Nanobody substitutions against a Dyella nuclease domain-containing protein

Target, the Dyella nuclease domain-containing protein: MKRSTPIARTAMKRSSRPKMTPARKAAAGEDCTLNVAGVCNYNAETVILAHFRWLGDCGGSMKPTDLQAAYGCSECNRWTDSPTPAERNATYESDRNFYALRAMVRTQLRMVAKGIIQVKGVAA

Starting nanobody, numbered sequentially along the chain: QVQLQESGGGLVQPGGSLRLSCAASGSISSFFEVGWYRQPPGKQREWVATIKRSGKIAYADSVKGRFAISRDNAKNTVYLQMNDLKPEDTAVYYCNANDILTESWGQGTQVTVSS

Folding the sequences together gives this model.
């Protein structure tokens, strides 16, 4: 009879190297899905899986998942995270929500098409 | 996917005007954003103007006061009125439409501003 040892829960004392999930790795070569008017640089080389911090759990200890994220170029990602004072106008919050919603839809459909996400009962 | 086709480009003297048209193969009113971009010779594509489904309009600083974007939903057409044209406005102009799922581009129309 084999007794399993509990998996040790090691504190993550690793360097600042980010965790590279399949969704994050797949950002290489993607076109930006945010396409923020006047901001997007249309440079696929800068595209990452940009996480939308304001869409994470409001509990203060929860971060957005790879599903509260989108493939965004460096300028669109900066705009959603650290807008300039001029960019932070009266409609910035509603514009950011609109672009994030659009980008998440586009990104998740690409993830389904690539096989990164598999959702039963959903046409791809 | 909606197809976009630009027209109205050409050769014009500095200070002149042109009106670009972008005809869509489907309903333009379903797009969240429609707009114009340009690619000057030897440079990267740059944003010019956008009109959102809400009617909100924005322009690049370099064209404010000289260019006007508009749309005619009945004709499924977006326009760019370009006034007081300058040599630096020389570029291929592209129409762009963004809906919830996809981004569509036209083939481009050449605008040349030269004496």
């Amino acid at each position: 009879m084999k007794r399993s040892t509990p998996i040790a829960r090691t504190a993550m004392k690793r360097s600042s190297r980010p965790k590279m999930t399949p969704a994050r790795k797949a950002a290489a070569g993607e076109d930006c899905t945010l396409n923020v008017a006047g901001v997007c640089n249309y440079n696929a080389e800068t595209v990452i899986l940009a996480h939308f911090r304001w869409l994470g759990d409001c509990g203060g200890s929860m971060k957005p998942t790879d599903l509260q994220a989108a493939y965004g170029c460096s300028e669109c990602n900066r705009w959603t995270d650290s807008p300039t004072p001029a960019e932070r106008n009266a409609t910035y919050e509603s514009d950011r929500n609109f672009y994030a919603l659009r980008a998440m839809v586009r990104t998740q459909l690409r993830m389904v098409a690539k096989g990164i996400i598999q959702v039963k009962g959903v046409a791809a | 996917q909606v197809q976009l086709q630009e027209s109205g480009g050409g050769l014009v003297q500095p200070g002149g005007s042109l009106r670009l048209s972008c005809a869509a193969s489907g309903s333009i009113s379903s797009f969240f954003e429609v707009g114009w971009y340009r690619q000057p010779p030897g440079k990267q594509r740059e944003w010019v103007a956008t009109i959102k489904r809400s009617g909100k309009i924005a322009y690049a600083d370099s064209v404010k006061g000289r260019f006007a974007i508009s749309r005619d939903n009945a004709k499924n057409t977006v326009y760019l009125q370009m006034n007081d044209l300058k040599p630096e406005d020389t570029a291929v102009y592209y129409c762009n439409a963004n809906d919830i799922l996809t981004e569509s581009w036209g083939q481009g129309t050449q605008v040349t501003v030269s004496s």

All structures and binding outcomes here are computed predictions, with no affinity measurements behind them.

1. Q: What does E33I, in CDR1, do to the starting design, our first reference? A: It is predicted to weaken binding. The binder's Glu33 forms a salt bridge with target Arg102, and both rests against and hydrogen-bonds to target Tyr99. Isoleucine offers only a nonpolar contact with target Phe98. Other binder residues gain and lose contacts, but the missing carboxylate is the likeliest cost. The reference is unchanged.

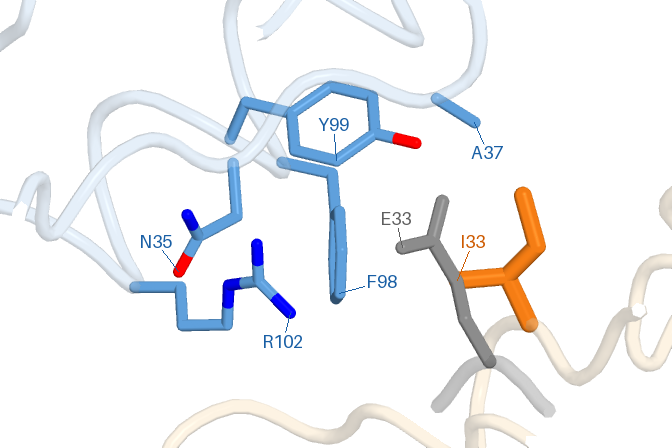
E33I near target Phe98, Tyr99 and Arg102, with the old side chain gray, the new one orange and target residues blue. Only one of the repeated predictions is pictured each time, with dashes for its possible hydrogen bonds; the discussion ignores those that don't recur across predictions.

2. Q: How does K56S/E103D, in CDR2 and CDR3, compare? A: Predicted affinity is higher, and this variant becomes the reference. Lys56 gives up a hydrogen bond to target Thr91 and a salt bridge to target Asp95, and the smaller serine settles against target Tyr92. Asp103 loses glutamate's hold on target Tyr42 and only grazes target Arg106. Meanwhile the binder's Phe32 extends its contact from target Phe98 to Asp95 and Tyr99. A closer fit to this helix may explain the gain, though neither substitution can be credited alone.

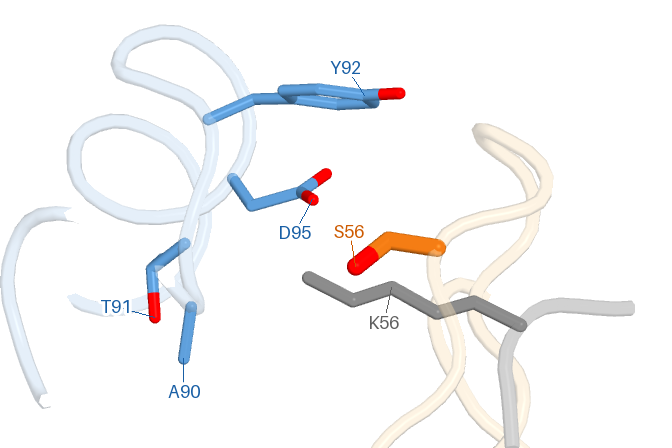
K56S beside target Thr91, Tyr92 and Asp95.

3. Q: What follows from F32N/N98E, in CDR1 and CDR3? A: Predicted binding is much weaker, so the reference stays. Of the target residues that the Phe32 ring covers, Asn32 reaches only Phe98. Glu98 forms a salt bridge with target Arg102, replacing the hydrogen bonds from Asn98 to target Arg102 and Arg106. The new charge pair evidently does not offset the combined losses.

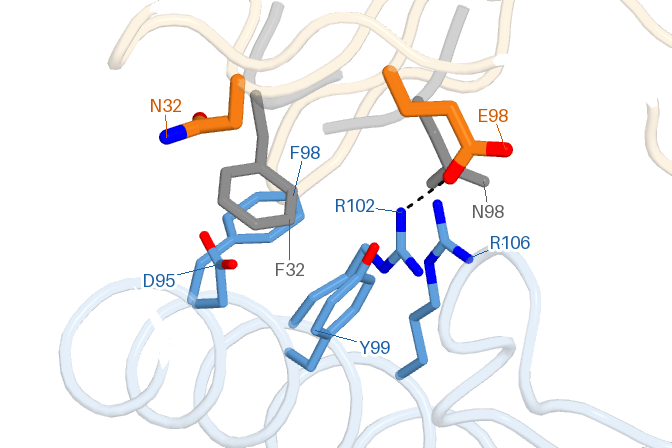
F32N/N98E with target Asp95, Phe98, Tyr99, Arg102 and Arg106.

4. Q: How does F32Q/I100V fare? A: This variant is a poorer predicted binder and is dropped. Gln32 also keeps only target Phe98. In CDR3, Ile100 lies across target Phe98, Leu101, Arg102 and Val105, while its backbone hydrogen-bonds to target Arg106. The shorter valine keeps that bond but no longer reaches Phe98 or Arg102. Both substitutions cover less of the helix, and either could be responsible.

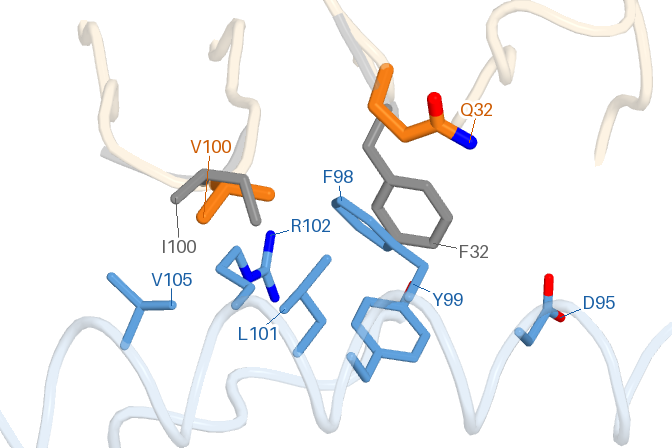
F32Q/I100V with target Asp95, Phe98, Tyr99, Leu101, Arg102 and Val105.

5. Q: What is the effect of S54T/D103G, in CDR2 and CDR3? A: It is expected to reduce affinity, and the reference stands. The binder's Ser54 touches target Tyr92 and hydrogen-bonds to target Asp95, whereas Thr54 makes no lasting contact. Its extra methyl group may keep the hydroxyl from seating. Gly103 loses only a marginal touch on target Arg106, but it could also loosen CDR3, so the cause is not isolated.

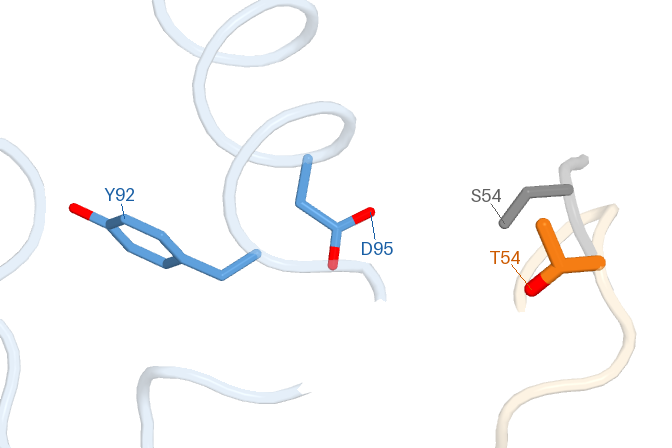
S54T beside target Tyr92 and Asp95.

6. Q: What happens with K52R/S54N, both in CDR2? A: The pair is predicted to strengthen binding and becomes the reference. Lys52 simply lies against target Asp95 and Tyr99. Arg52, whose guanidinium group can donate hydrogen bonds in several directions, forms a salt bridge with Asp95 and bonds to Tyr99 and the target's Ala90 backbone. Asn54 keeps serine's hydrogen bond to Asp95 but leaves target Tyr92. The binder's Ser56 now bonds to Asp95 too.

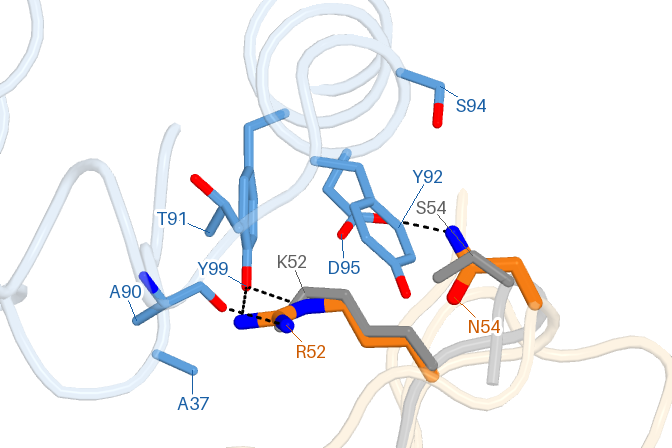
K52R/S54N with target Ala90, Tyr92, Asp95 and Tyr99.

7. Q: How does F32N/I100Y compare? A: Predicted affinity is far lower, and the reference is retained. Asn32 again loses target Asp95 and Tyr99. Tyr100 still meets target Phe98, Leu101 and Arg102, but loses Val105 and the backbone hydrogen bond to Arg106, perhaps because the bulky ring displaces CDR3. The binder's Arg52 also lets go of the target's Ala90 backbone. The cost cannot be divided between the substitutions.

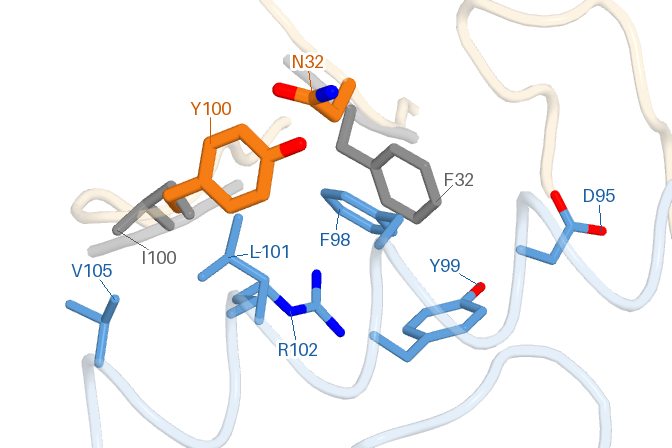
F32N/I100Y with target Asp95, Phe98, Tyr99, Leu101, Arg102 and Val105.

8. Q: What does N54S, a return to the starting residue, do? A: It is expected to enhance affinity, making this variant the reference. Serine keeps the hydrogen bond to target Asp95 and recovers contact with target Tyr92, which suggests that a very small hydroxyl side chain fits best here. The gain comes even though Arg52 loses its salt bridge to Asp95 and the binder's Tyr37 loses its bond to target Tyr42. Since only K52R separates this design from variant 2, arginine is itself a predicted improvement.

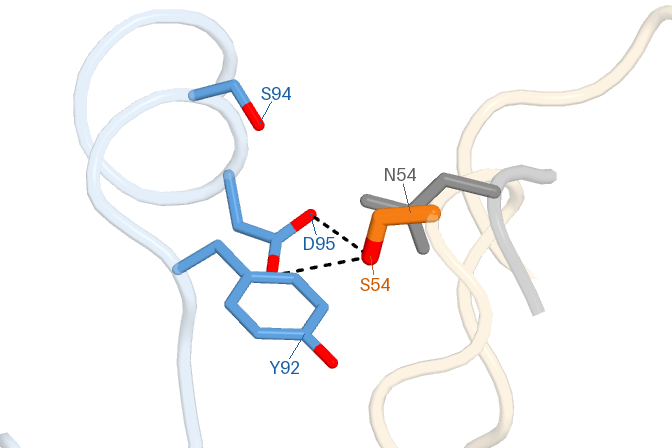
N54S beside target Tyr92, Ser94 and Asp95.

9. Q: What comes of F32V/S56I? A: This variant is a much poorer predicted binder and is set aside. Val32 touches only target Phe98, so nonpolar character alone does not reproduce the ring's reach. Ile56 makes no stable contact, whereas serine touches target Tyr92 and bonds to Asp95. The binder's Arg52 regains its salt bridge but loses its hydrogen bonds to target Ala90 and Tyr99. Either substitution could drive the decline.

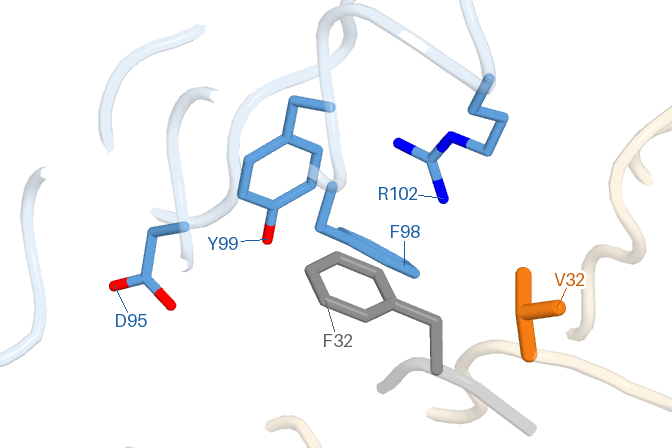
F32V with target Asp95, Phe98, Tyr99 and Arg102.

10. Q: How does T50I/N98M, in CDR2 and CDR3, fare? A: Predicted binding is weaker, leaving the reference in place. Ile50 touches target Ala37 just as threonine does. Met98 lies against target Tyr99 and Arg102 but cannot reproduce asparagine's hydrogen bonds to Arg102 and Arg106. The binder's Glu33 also loses its salt bridge to Arg102. These arginines probably prefer polar partners, although T50I may contribute.

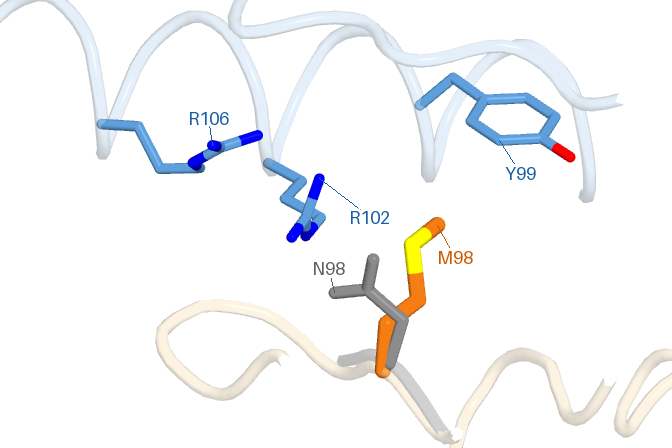
N98M with target Tyr99, Arg102 and Arg106.

11. Q: What does F32L/E33I do in CDR1? A: It is predicted to weaken binding greatly and is not kept. No reliable bound arrangement emerges, so the new contacts cannot be described. The substitutions remove both the ring that covers target Asp95, Phe98 and Tyr99 and the carboxylate that pairs with target Arg102. Losing these neighboring anchors together plausibly leaves CDR1 with little grip.

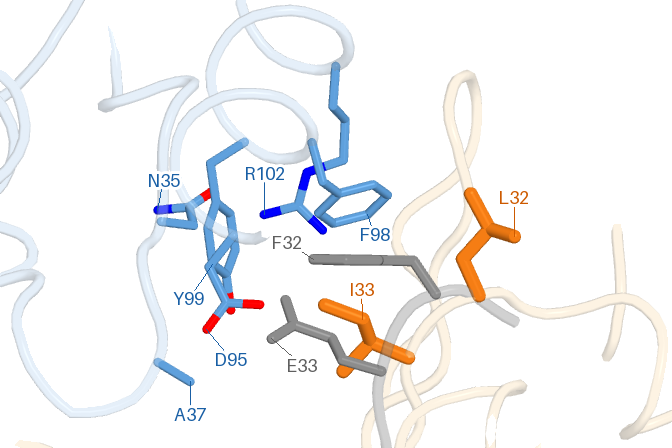
F32L/E33I with target Asp95, Phe98, Tyr99 and Arg102.

12. Q: What is the effect of D99F in CDR3? A: Predicted affinity is about the same, and the reference stays. The binder's Asp99 bonds to target Arg106 through its backbone, so its acidic side chain may matter little. Phe99 meets target Phe98, and its backbone bonds to target Arg102 instead. The binder's Ile100, however, loses target Leu101 and Arg102, and Asn98 loses its bond to Arg106. Gains and losses appear to cancel.

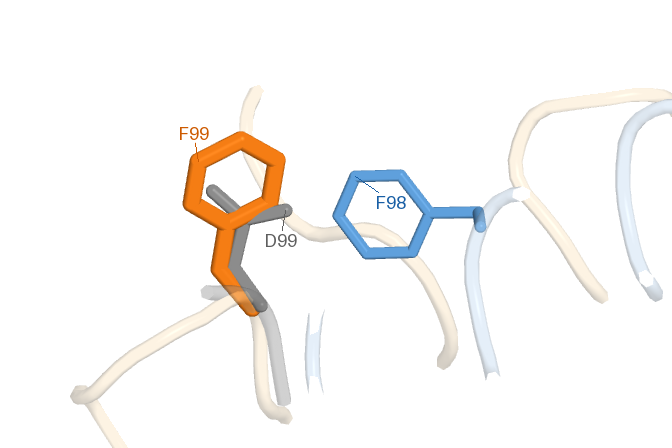
D99F beside target Phe98.

13. Q: What does S56I do on its own? A: Predicted binding is far weaker, so Ser56 stays. Isoleucine touches target Thr91 and Tyr92 but has no hydroxyl for Asp95. Farther away, the binder's Glu33 loses its salt bridge to target Arg102, and Asn98 its bond to target Arg106. The branched side chain may shift the whole binder. This substitution alone could account for a drop like that in variant 9.

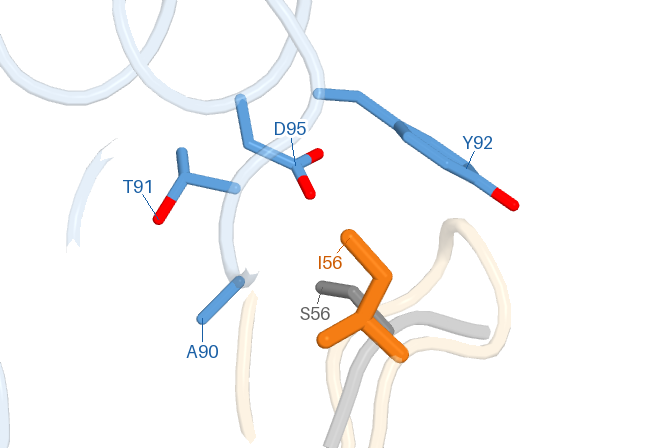
S56I beside target Thr91, Tyr92 and Asp95.

14. Q: How does I100E compare? A: It is expected to reduce affinity and is not carried forward. Glu100 keeps the backbone bond to target Arg106 and still touches Phe98, but loses Leu101, Arg102 and Val105. It forms no salt bridge despite the nearby arginines. This patch of the helix appears to favor a nonpolar side chain over a complementary charge.

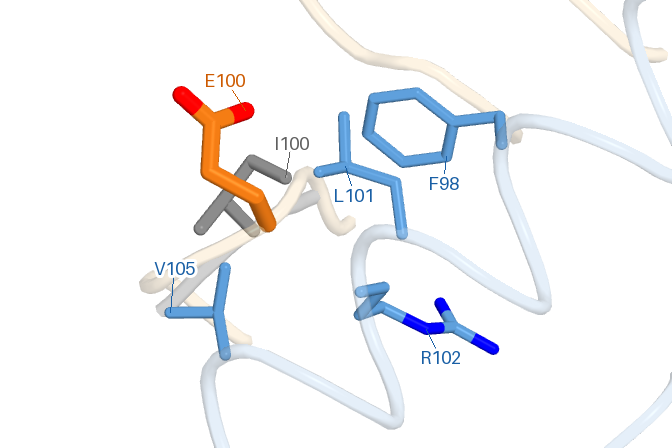
I100E with target Phe98, Leu101, Arg102 and Val105.

15. Q: What happens with D99Q/I100T? A: Predicted affinity is lower, and the reference holds. Both positions keep their backbone bonds to target Arg106. Threonine is branched like isoleucine but smaller and polar, and it loses contact with target Phe98, Leu101, Arg102 and Val105. That is the likelier cause, in line with I100E, though D99Q is not tested alone.

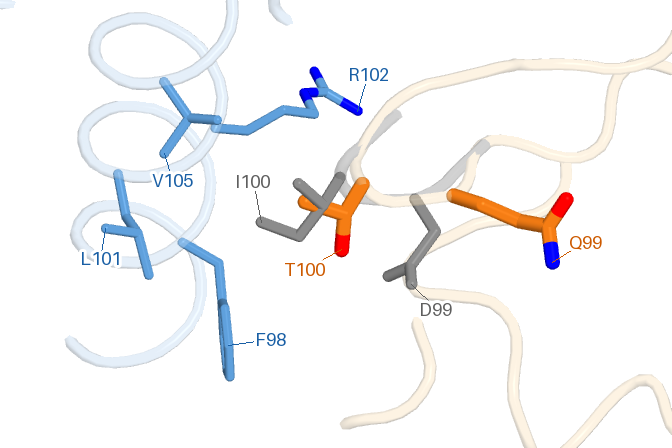
D99Q/I100T with target Phe98, Leu101, Arg102 and Val105.

16. Q: How does F32Y/R53K, in CDR1 and CDR2, fare? A: Predicted binding is essentially unchanged, and the reference remains. Tyr32 still covers target Asp95 and Phe98. It loses Tyr99 but hydrogen-bonds to both the side chain and backbone of Asp95. The binder's Arg53 only brushes target Phe98, and Lys53 makes no persistent contact. Every variant without an aromatic residue at 32 is a poorer predicted binder, which suggests that the ring matters, although each carries a second substitution.

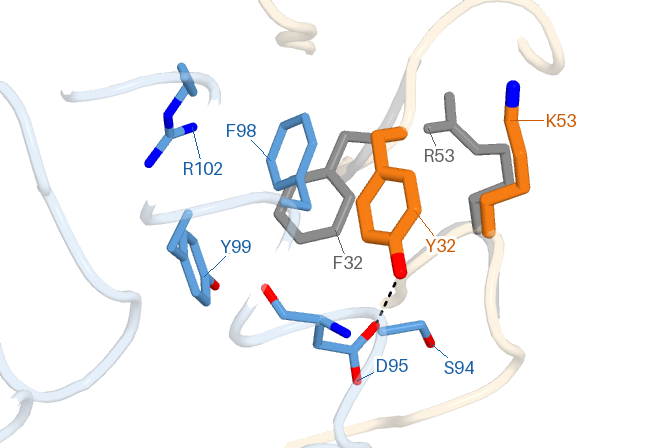
F32Y/R53K with target Asp95, Phe98, Tyr99 and Arg102.

17. Q: What does T102L do in CDR3? A: It leaves predicted affinity about level and is not adopted. The binder's Thr102 has only fleeting contact with target Arg106. Leu102 bonds to that arginine through its backbone, while the larger side chain finds no partner, which may explain why so little changes.

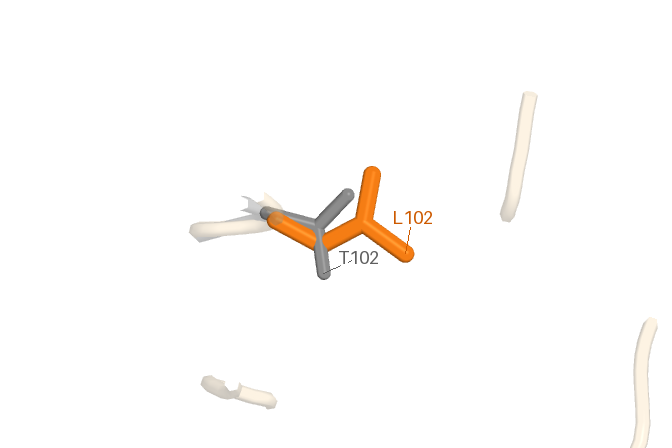
T102L, with no target residue close enough to be drawn.

The best design overall is variant 8, which carries K52R/K56S/E103D and is a far better predicted binder than the starting nanobody, with a confidently modelled interface.

Final sequence: QVQLQESGGGLVQPGGSLRLSCAASGSISSFFEVGWYRQPPGKQREWVATIRRSGSIAYADSVKGRFAISRDNAKNTVYLQMNDLKPEDTAVYYCNANDILTDSWGQGTQVTVSS

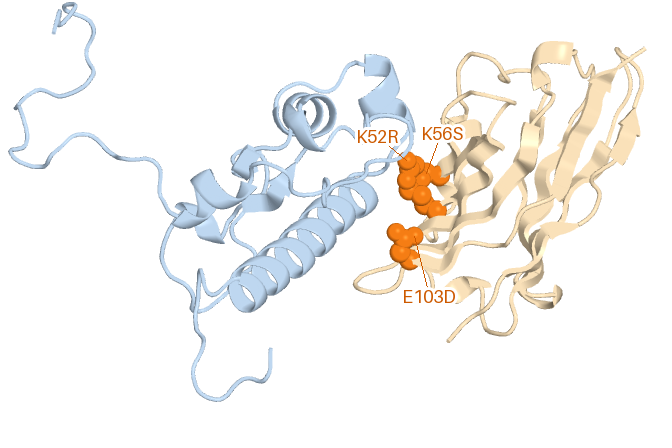
The whole final complex, with the target pale blue, the binder pale orange and side chains that differ from the start as orange spheres.

For this target, the predictions favor a binder that covers the helical face from Asp95 to Arg106. In CDR1, they favor an aromatic residue at 32 against target Asp95 and Phe98, and glutamate at 33 for target Tyr99 and Arg102. In CDR2, they favor arginine at 52, reaching target Ala90, Asp95 and Tyr99, with small serines at 54 and 56 that touch target Tyr92 and hydrogen-bond to Asp95.

In CDR3, the preferred residues are asparagine at 98, bonding to target Arg102 and Arg106, and isoleucine at 100, spanning target Phe98, Leu101, Arg102 and Val105. The backbone at binder positions 99 and 100 also holds Arg106. The binder's Trp47 and Thr50 rest on the target loop around Ala37, while binder positions 53, 99 and 102 appear to tolerate the side-chain changes tried.

The predictions argue against isoleucine at binder position 33 or 56, a larger residue at 54 and a charge at 100. With less certainty, since the substitutions come in pairs, they also disfavor losing the ring at 32, replacing Asn98, and putting a smaller or bulkier residue at 100. An added salt bridge is not enough to raise predicted affinity when close fit and hydrogen bonds are lost around it.